Side-chain swaps in a minibinder against a bacterial aspartyl protease

Target: MGRITLKIKVENLEDILRAERGQLAPEQVRSVQVDALVDTGATLLCLPANAIAGLGLSLLSTRKITTANGPVEIRLFRGARLTIFNRTCTVDVMELQNGVPALIGYVPLEVLDLTLDLKRHAVVPNPEHGDEIVLDLFPCMACHEGGFAPALAGAERRL

Starting binder: EPNLFMPDASPEVDRLYGAFYSRLQELFERGASDEEYWEAFAILRRANRLYRREQRERRRRRQ

Computed backbone of the complex, before any changes:
């Protein structure tokens, strides 16, 4: 069973917005293009720390975990614009140590599949529609693997 | 707009995440192959699956 990789582009969302407003030249948008390992069990986009620092992403959250080998910090960053082919979305990014390959999980992949339908109206939670209803009916009452993350998760944070 | 990463994660979820990061550190120190990293991500998959199950159970209990 071979590994699956996907070429992705990641940009600083704030830079993109400034460029769209004429406040930054397009070539000044911080970006990186990498081949990411595709692993739908991983949930989020994961990037090594130096890529996150080069993009200038903002720390969103930290979780400290005590292990037998000492403390570990897990960091989540926000403000990444992800592009695969001609589809884009905003994603949160989980930090990995330097030297570790980038990984793309299922949330950003699913968001990119839904982006086109939601842009016609406003953000509407789809199967989403009360996220367990559609998938509970389809596989069984408790089978929730298809419980999709809300489309455009970043947009839902504007409350 | 506070957004705590994995709020209310159980000790087992935390243990799995800790194991994942510890494994990555070991692989990095050894200069391991991409195949070894790929296999290590299985720990992350297990942690995420458990966390999602716990969150579903929390929502069910509130309803």
């Amino acid at each position: 069973m071979g590994r699956i990789t996907l070429k992705i582009k990641v940009e600083n969302l704030e830079d993109i917005l400034r460029a769209e407003r004429g406040q930054l030249a397009p070539e000044q948008v911080r970006s990186v293009q990498v081949d990411a390992l595709v692993d739908t069990g991983a949930t989020l986009l994961c990037l090594p720390a130096n890529a996150i620092a080069g993009l200038g992403l903002s720390l969103l959250s930290t979780r400290k975990i005590t292990t037998a080998n000492g403390p570990v910090e897990i960091r989540l960053f926000r403000g990444a614009r992800l592009t695969i082919f001609n589809r884009t979305c905003t994603v949160d990014v989980m930090e990995l140590q330097n030297g570790v390959p980038a990984l793309i999980g299922y949330v950003p992949l699913e968001v990119l599949d839904l982006t086109l339908d939601l842009k016609r109206h406003a953000v509407v939670p789809n199967p989403e529609h009360g996220d367990e209803i559609v998938l509970d009916l389809f596989p069984c009452m408790a089978c929730h693997e298809g419980g999709f993350a809300p489309a455009l998760a970043g947009a839902e944070r504007r409350l | 707009e506070p957004n705590l990463f994995m709020p209310d994660a159980s000790p087992e979820v935390d243990r799995l995440y800790g194991a994942f990061y510890s494994r990555l550190q070991e692989l990095f120190e050894r200069g391991a192959s991409d195949e070894e990293y790929w296999e290590a991500f299985a720990i992350l998959r297990r942690a995420n699956r458990l966390y999602r199950r716990e969150q579903r159970e929390r929502r069910r209990r509130r309803q």

The 63-residue binder meets the protease with an N-terminal loop and two helices. The loop lies along the target strand carrying Ser61 and Arg63, helix 1 covers target Ile74 and Met94 through Val100, and helix 2 runs past target Leu37 through Thr43. All structures and outcomes here come from a model's predictions, not from bench measurements.

1. In comparison to the running best, for now the starting design, the binder carrying F20L+R45Q+R56K shows a predicted loss of affinity. It cannot be placed with confidence, so its contacts are unknown. Replacing Arg45 removes the charge that pairs with target Asp39, and Phe20 is a contact for target Leu96, so either swap could matter.

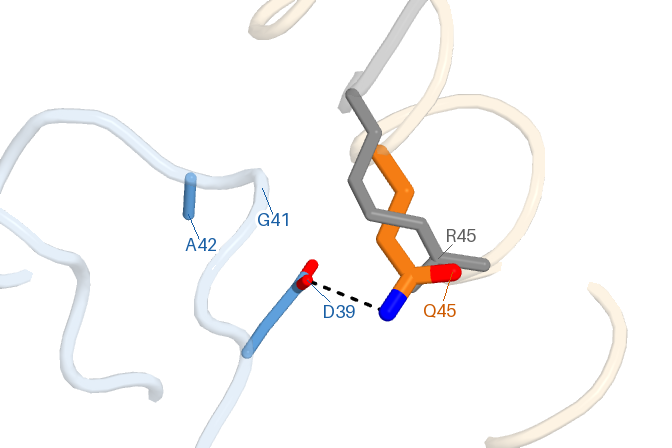
R45Q near target Asp39, Gly41 and Ala42, with the old side chain gray, the new one orange and target residues blue. Here and below, any dashes link polar atoms that lie close in one sampled model; only those that persist from model to model count as bonds in the text.

2. Of the two, the running best and the M6H+Q63L variant, the better predicted binder is the running best. Again the binding mode is uncertain. Met6 rests against target Arg63 and shares a backbone hydrogen bond with it, while binder Gln63 has no steady contact, making position 6 the likelier cause.

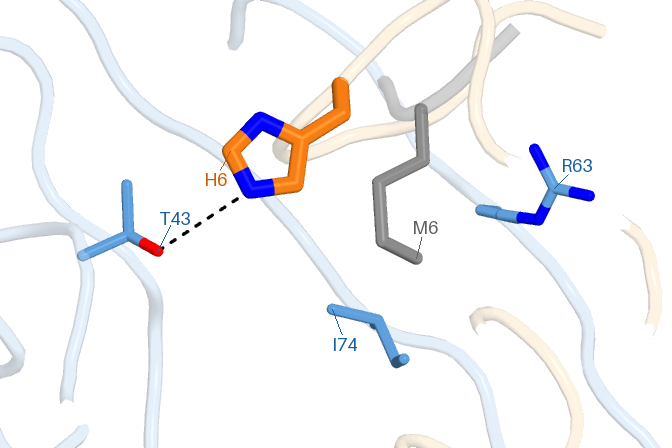
M6H with target Thr43, Arg63 and Ile74.

3. If the binder takes on F5L+Q25W, its engagement will likely be impaired. Phe5 lies against target Arg63, Ile74 and Leu76, whereas Gln25 only grazes target Gln97. With no reliable structure for the variant, neither swap can be blamed.

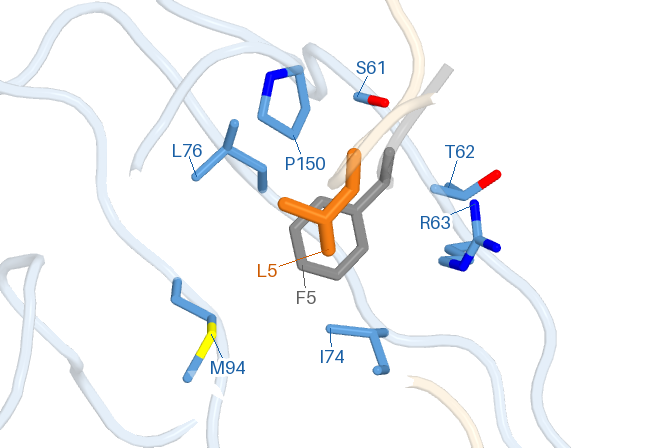
F5L among target Ser61, Arg63, Ile74 and Leu76.

4. What F5I+N48D does to predicted binding is improve it greatly, and this becomes the running best. Ile5 keeps the ring's packing partners and adds target Thr62, Arg75 and Phe148. Asn48 hydrogen-bonds to target Thr43 and the Gly41 backbone; Asp48 instead bonds to both the side chain and backbone of Thr43 and touches Ala42, while binder Arg52 takes over at Gly41. A carboxylate accepts hydrogen bonds well from hydroxyl and backbone NH groups, which may suit this loop.

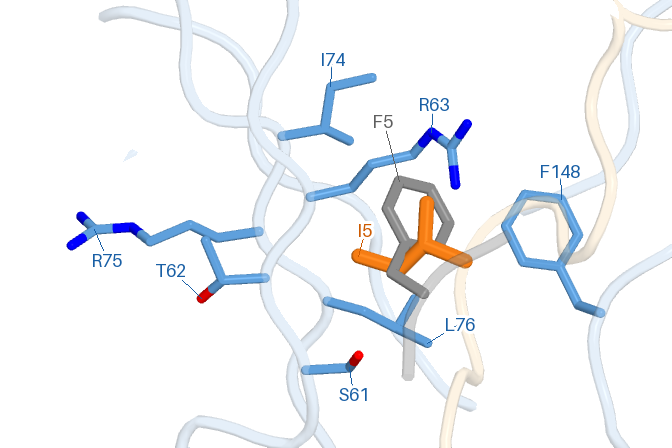
F5I with target Thr62, Arg63, Ile74, Arg75, Leu76 and Phe148.

5. The binder carrying L4V+F41M shows a large drop in predicted affinity. Phe41 spans target Leu37, Leu96, Val100 and Leu103, but Met41 reaches only Leu103. Val4 also gives up Leu4's packing on target Leu60 and Ser61. Both swaps thin out the contact, and a flexible methionine probably fills that hydrophobic patch less well than a ring.

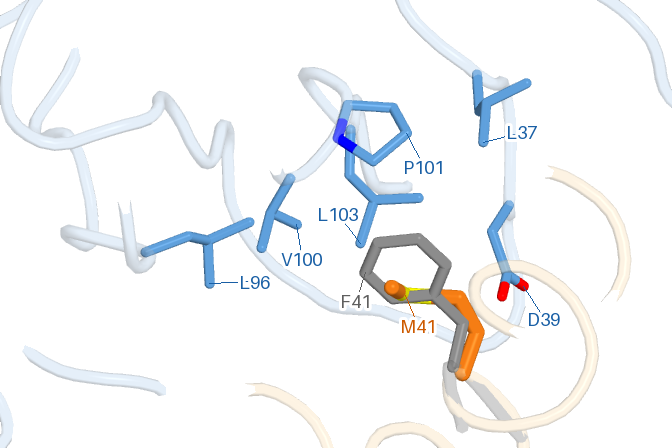
F41M facing target Leu37, Leu96, Val100 and Leu103.

6. Between the running best and L24M+R49A, neither is the better predicted binder, so the running best stays. Met24 sits on target Val100 just as Leu24 does, and Ala49 sacrifices only a glancing contact with target Gly41.

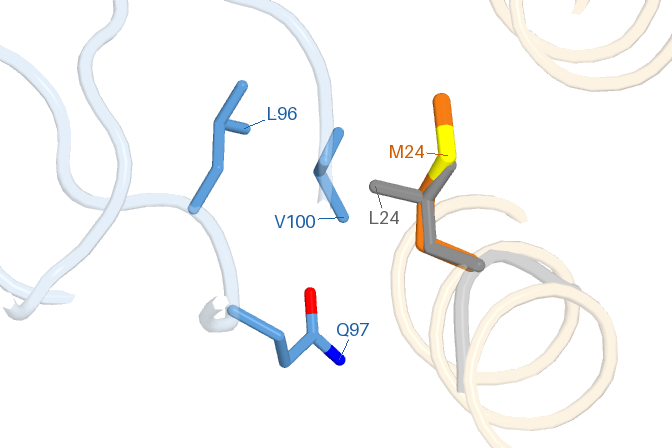
L24M beside target Leu96, Gln97 and Val100.

7. With I5F+Q25E, engagement will likely be enhanced, and both swaps carry forward. The restored Phe5 lets go of target Arg75 and Phe148 but keeps Ile74 and Leu76, and binder Leu44 regains contact with target Met94. Glu25, like glutamine, only brushes target Gln97. The contacts don't clearly explain the gain, but since Ile5 proves dispensable, Asp48 probably drove trial 4.

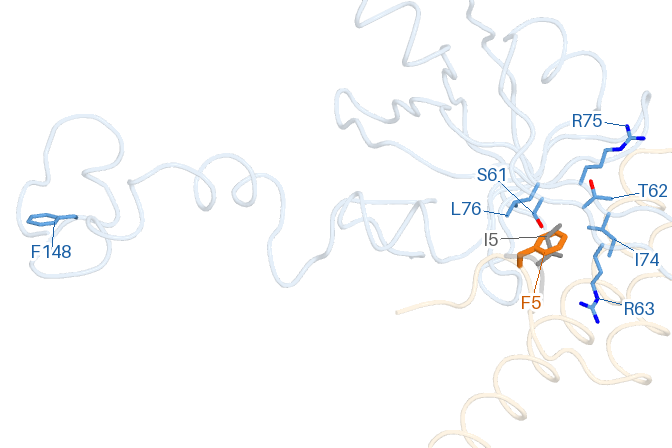
I5F with target Ser61, Thr62, Arg63, Ile74 and Leu76.

8. L4F+F5M+Y21A sharply reduces predicted binding. Tyr21 packs against target Val72 and Ile74 and hydrogen-bonds to the Glu95 backbone and Gln97; alanine retains only the Val72 contact. Met5 trades the target's Ser61 to Arg63 stretch for Met94, and Phe4 hardly engages. Stripping out the tyrosine is a plausible main cost, though it is not tested alone.

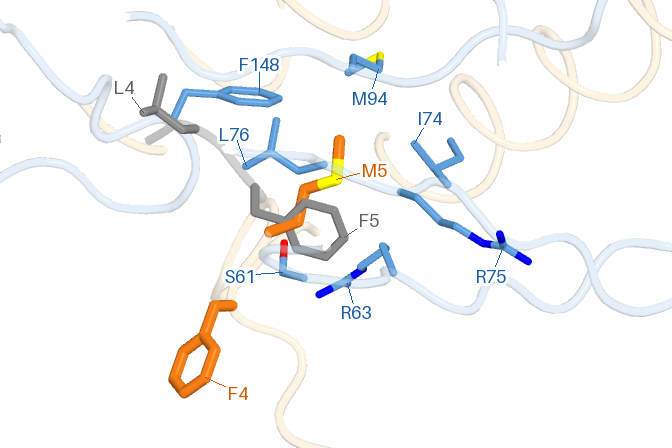
F5M and L4F near target Ser61, Arg63, Ile74, Leu76 and Met94.

9. Compared with the running best, F5S+E25H+Y37F shows a loss of modelled affinity. Ser5 merely skims target Ser61 and Leu76, and binder Met6 loses its backbone bond to target Arg63. Phe37 preserves the tyrosine's packing on target Val100 and Pro101, and His25 stays peripheral. That points to the small, polar serine leaving a hydrophobic surface uncovered.

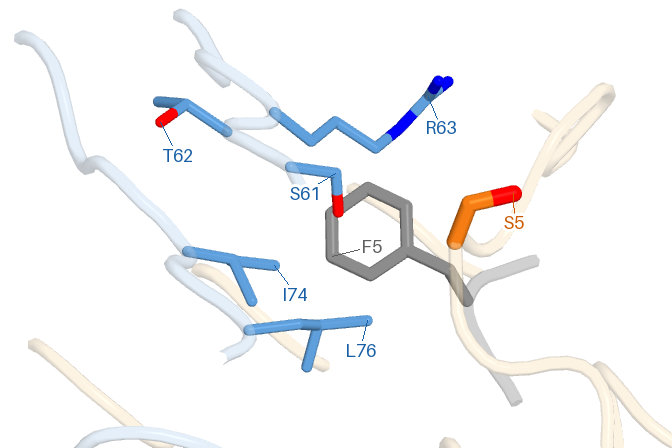
F5S opposite target Ser61, Arg63, Ile74 and Leu76.

10. Of the running best and G18H+D48Q, the running best is predicted to bind far better. The variant settles into a different pose, with Gln48 away from target Ala42 and Thr43 and barely reaching Val111. His18 lacks even glycine's faint contact with target Ile65 and Thr67. Losing the Thr43 bonds, adding bulk at position 18, or both could explain the move.

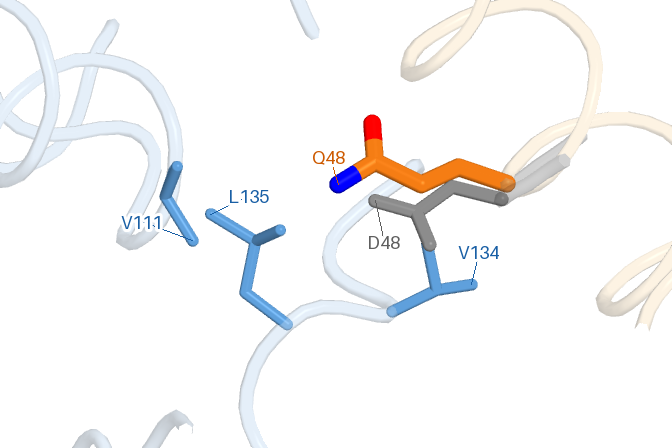
D48Q with target Val111, Val134 and Leu135, the old binder overlaid on the new pose.

11. If the binder takes on L4W+A9W, engagement will likely be impaired. Both tryptophans find partners, Trp4 on target Leu44 and Trp9 on target Arg63 and Ile74. However, binder Phe5, Asp14 and Trp38 lose packing on target Ser61, Ile65 and Val38, respectively. The bulky rings seem to disturb the existing fit.

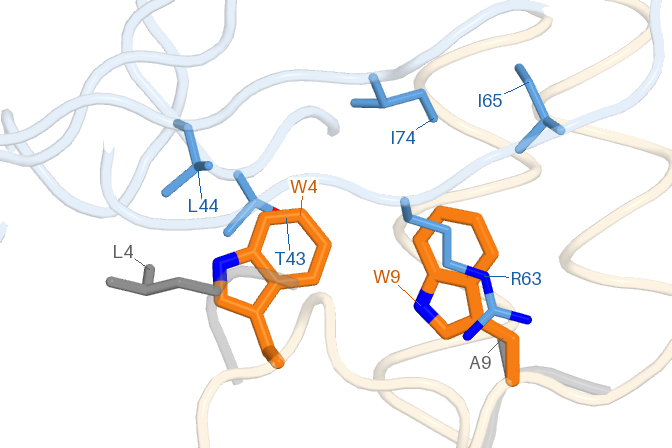
L4W and A9W with target Leu44, Arg63 and Ile74, the old binder overlaid on the new pose.

12. What L44Q+R49D does to predicted binding is reduce it severely. Binder Leu44 sits against target Ala42 and Met94, while polar Gln44 makes only weak contact there, and Asp48 loses its Ala42 packing too. Asp49 has no steady partner. Alanine is tolerated at 49 in trial 6, so I suspect Gln44, although the new negative charge could also hurt.

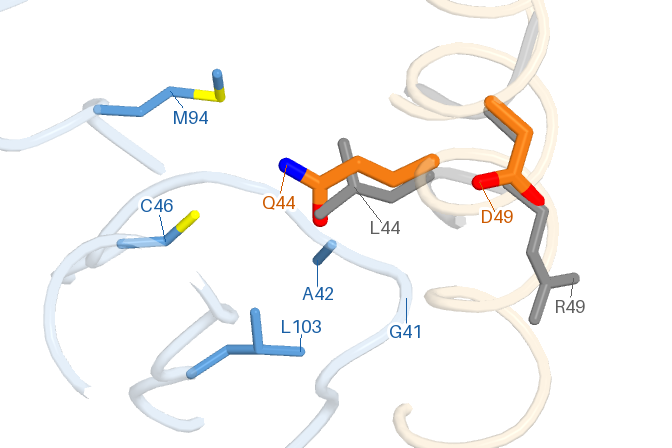
L44Q and R49D near target Gly41, Ala42, Cys46, Met94 and Leu103.

13. The binder carrying Y37E+F41L shows a large predicted loss of affinity. Leu41, like methionine earlier, holds only target Leu103, reinforcing the case for a ring here. Glu37 leaves target Val100 and forms a salt bridge with target Arg3, but binder Glu35 loses its own, so the charge pairing is merely relocated.

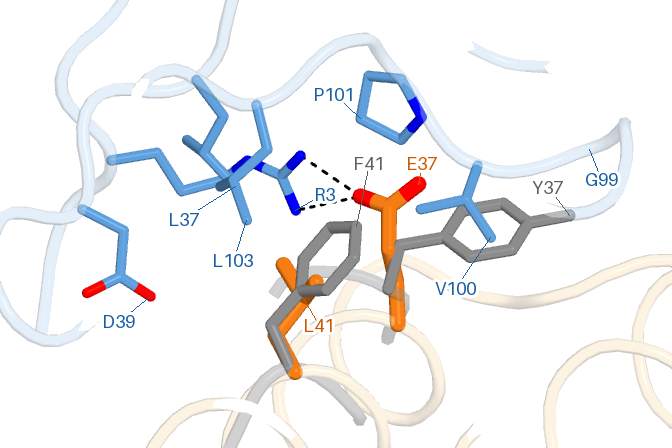
F41L and Y37E with target Arg3, Leu37, Val100, Pro101 and Leu103.

14. Between the running best and F28V+D34L+E35D, the better predicted binder is the variant, which takes over. Asp34 scarcely reaches the target, whereas Leu34 packs against its Arg3, Leu37 and Pro101. Asp35 keeps the Arg3 salt bridge, and Val28 loosens the former ring's contact with target Asn98 and Gly99. The added hydrophobic packing at 34 is the most natural explanation, but no variant isolates it.

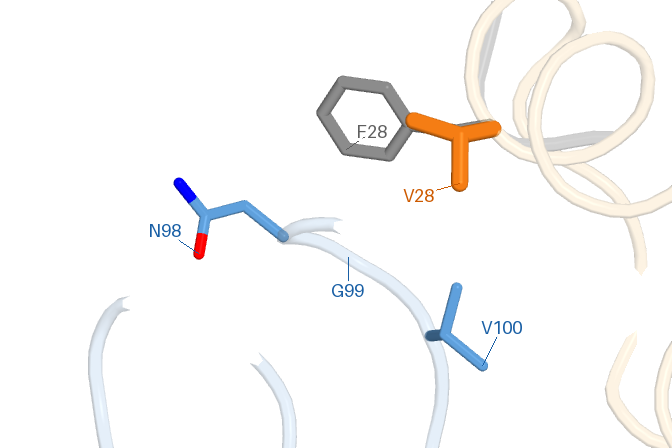
F28V beside target Asn98, Gly99 and Val100.

15. With M6E+Y37H, engagement will likely be impaired. Glu6 keeps the backbone bond to target Arg63 but loses methionine's packing, and no salt bridge appears despite the opposite charges. His37 still touches target Val100 and Pro101, though a smaller, more polar ring may cover them less well.

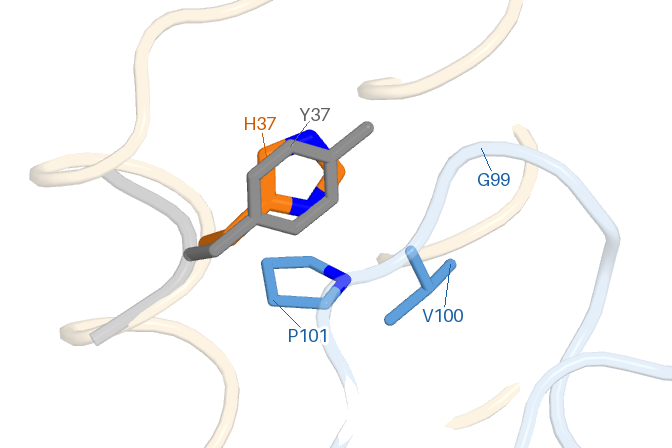
Y37H against target Gly99, Val100 and Pro101.

16. E25Q+D48V reduces predicted binding. Valine's side chain cannot hydrogen-bond, and it only grazes target Gly41 and Thr43. Binder Phe5, Tyr17 and Tyr21 also slip off target Met94. Position 25 stays marginal with either residue, so the lost Thr43 bonds are the likelier cause.

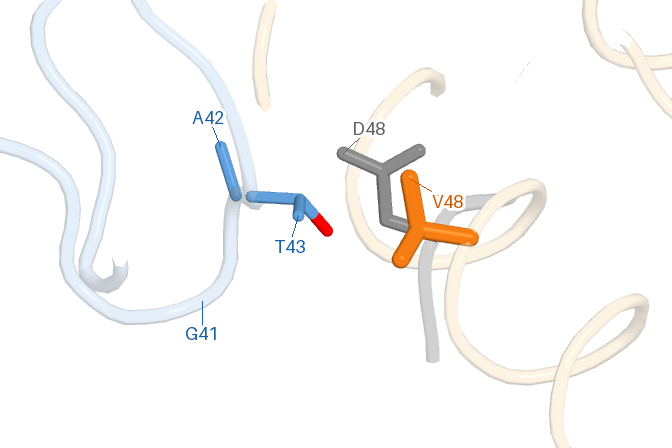
D48V at target Gly41, Ala42 and Thr43.

17. In comparison to the running best, L44F+D48V shows a steep fall in predicted affinity. Val48 again lacks the Thr43 bonds. Phe44 adds target Cys46 and Leu103 to leucine's partners, yet binder Trp38 loses target Asp39 and binder Arg52 loses its bond to target Gly41. The deeper drop than in trial 16 hints that the ring crowds this spot, though the variants also differ at 25.

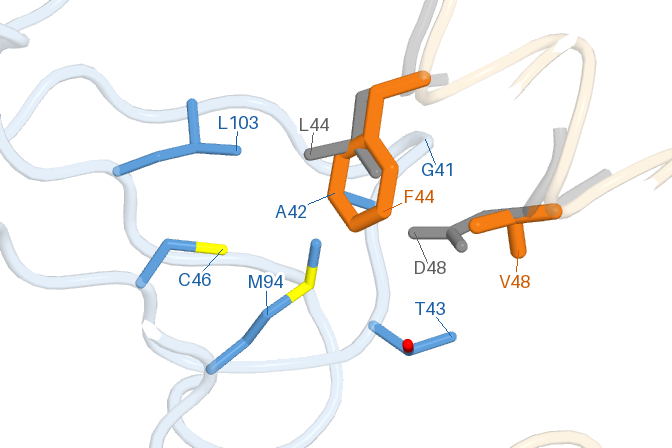
L44F and D48V with target Gly41, Ala42, Thr43, Cys46, Met94 and Leu103.

The best design overall comes from trial 14. It carries Q25E+F28V+D34L+E35D+N48D, has a confidently modelled interface, and is predicted to bind far better than the start.

Final binder: EPNLFMPDASPEVDRLYGAFYSRLEELVERGASLDEYWEAFAILRRADRLYRREQRERRRRRQ

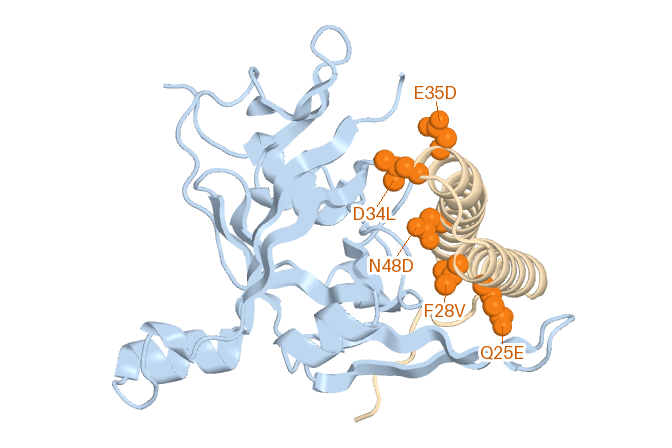
The final complex, with the target pale blue, the binder pale orange and side chains that differ from the start as orange spheres.

So what does this target want? The predictions favor a short hydrogen-bond acceptor, Asp48, at target Thr43, with binder Arg52 alongside. They favor aromatic rings on the hydrophobic patches: Phe41 on target Leu37, Leu96 and Leu103, Tyr21 on target Val72, Ile74 and Met94, and Phe5 on target Ile74 and Leu76, where isoleucine also serves. Medium-sized nonpolar side chains suit binder positions 6, 24, 34 and 44, and Tyr37 covers target Val100 and Pro101.

The best design also retains Tyr17, Phe20 and Trp38 for packing, plus salt bridges from binder Asp14, Asp35 and Arg45 to target Arg63, Arg3 and Asp39, respectively, though none of these is tested alone. Since swaps always come in groups, individual preferences remain inferences. The predictions argue against replacing Asp48, removing the ring at 21 or 41, putting polar residues at 5 or 44, and adding bulk to the N-terminal loop or position 44 just to gain contacts.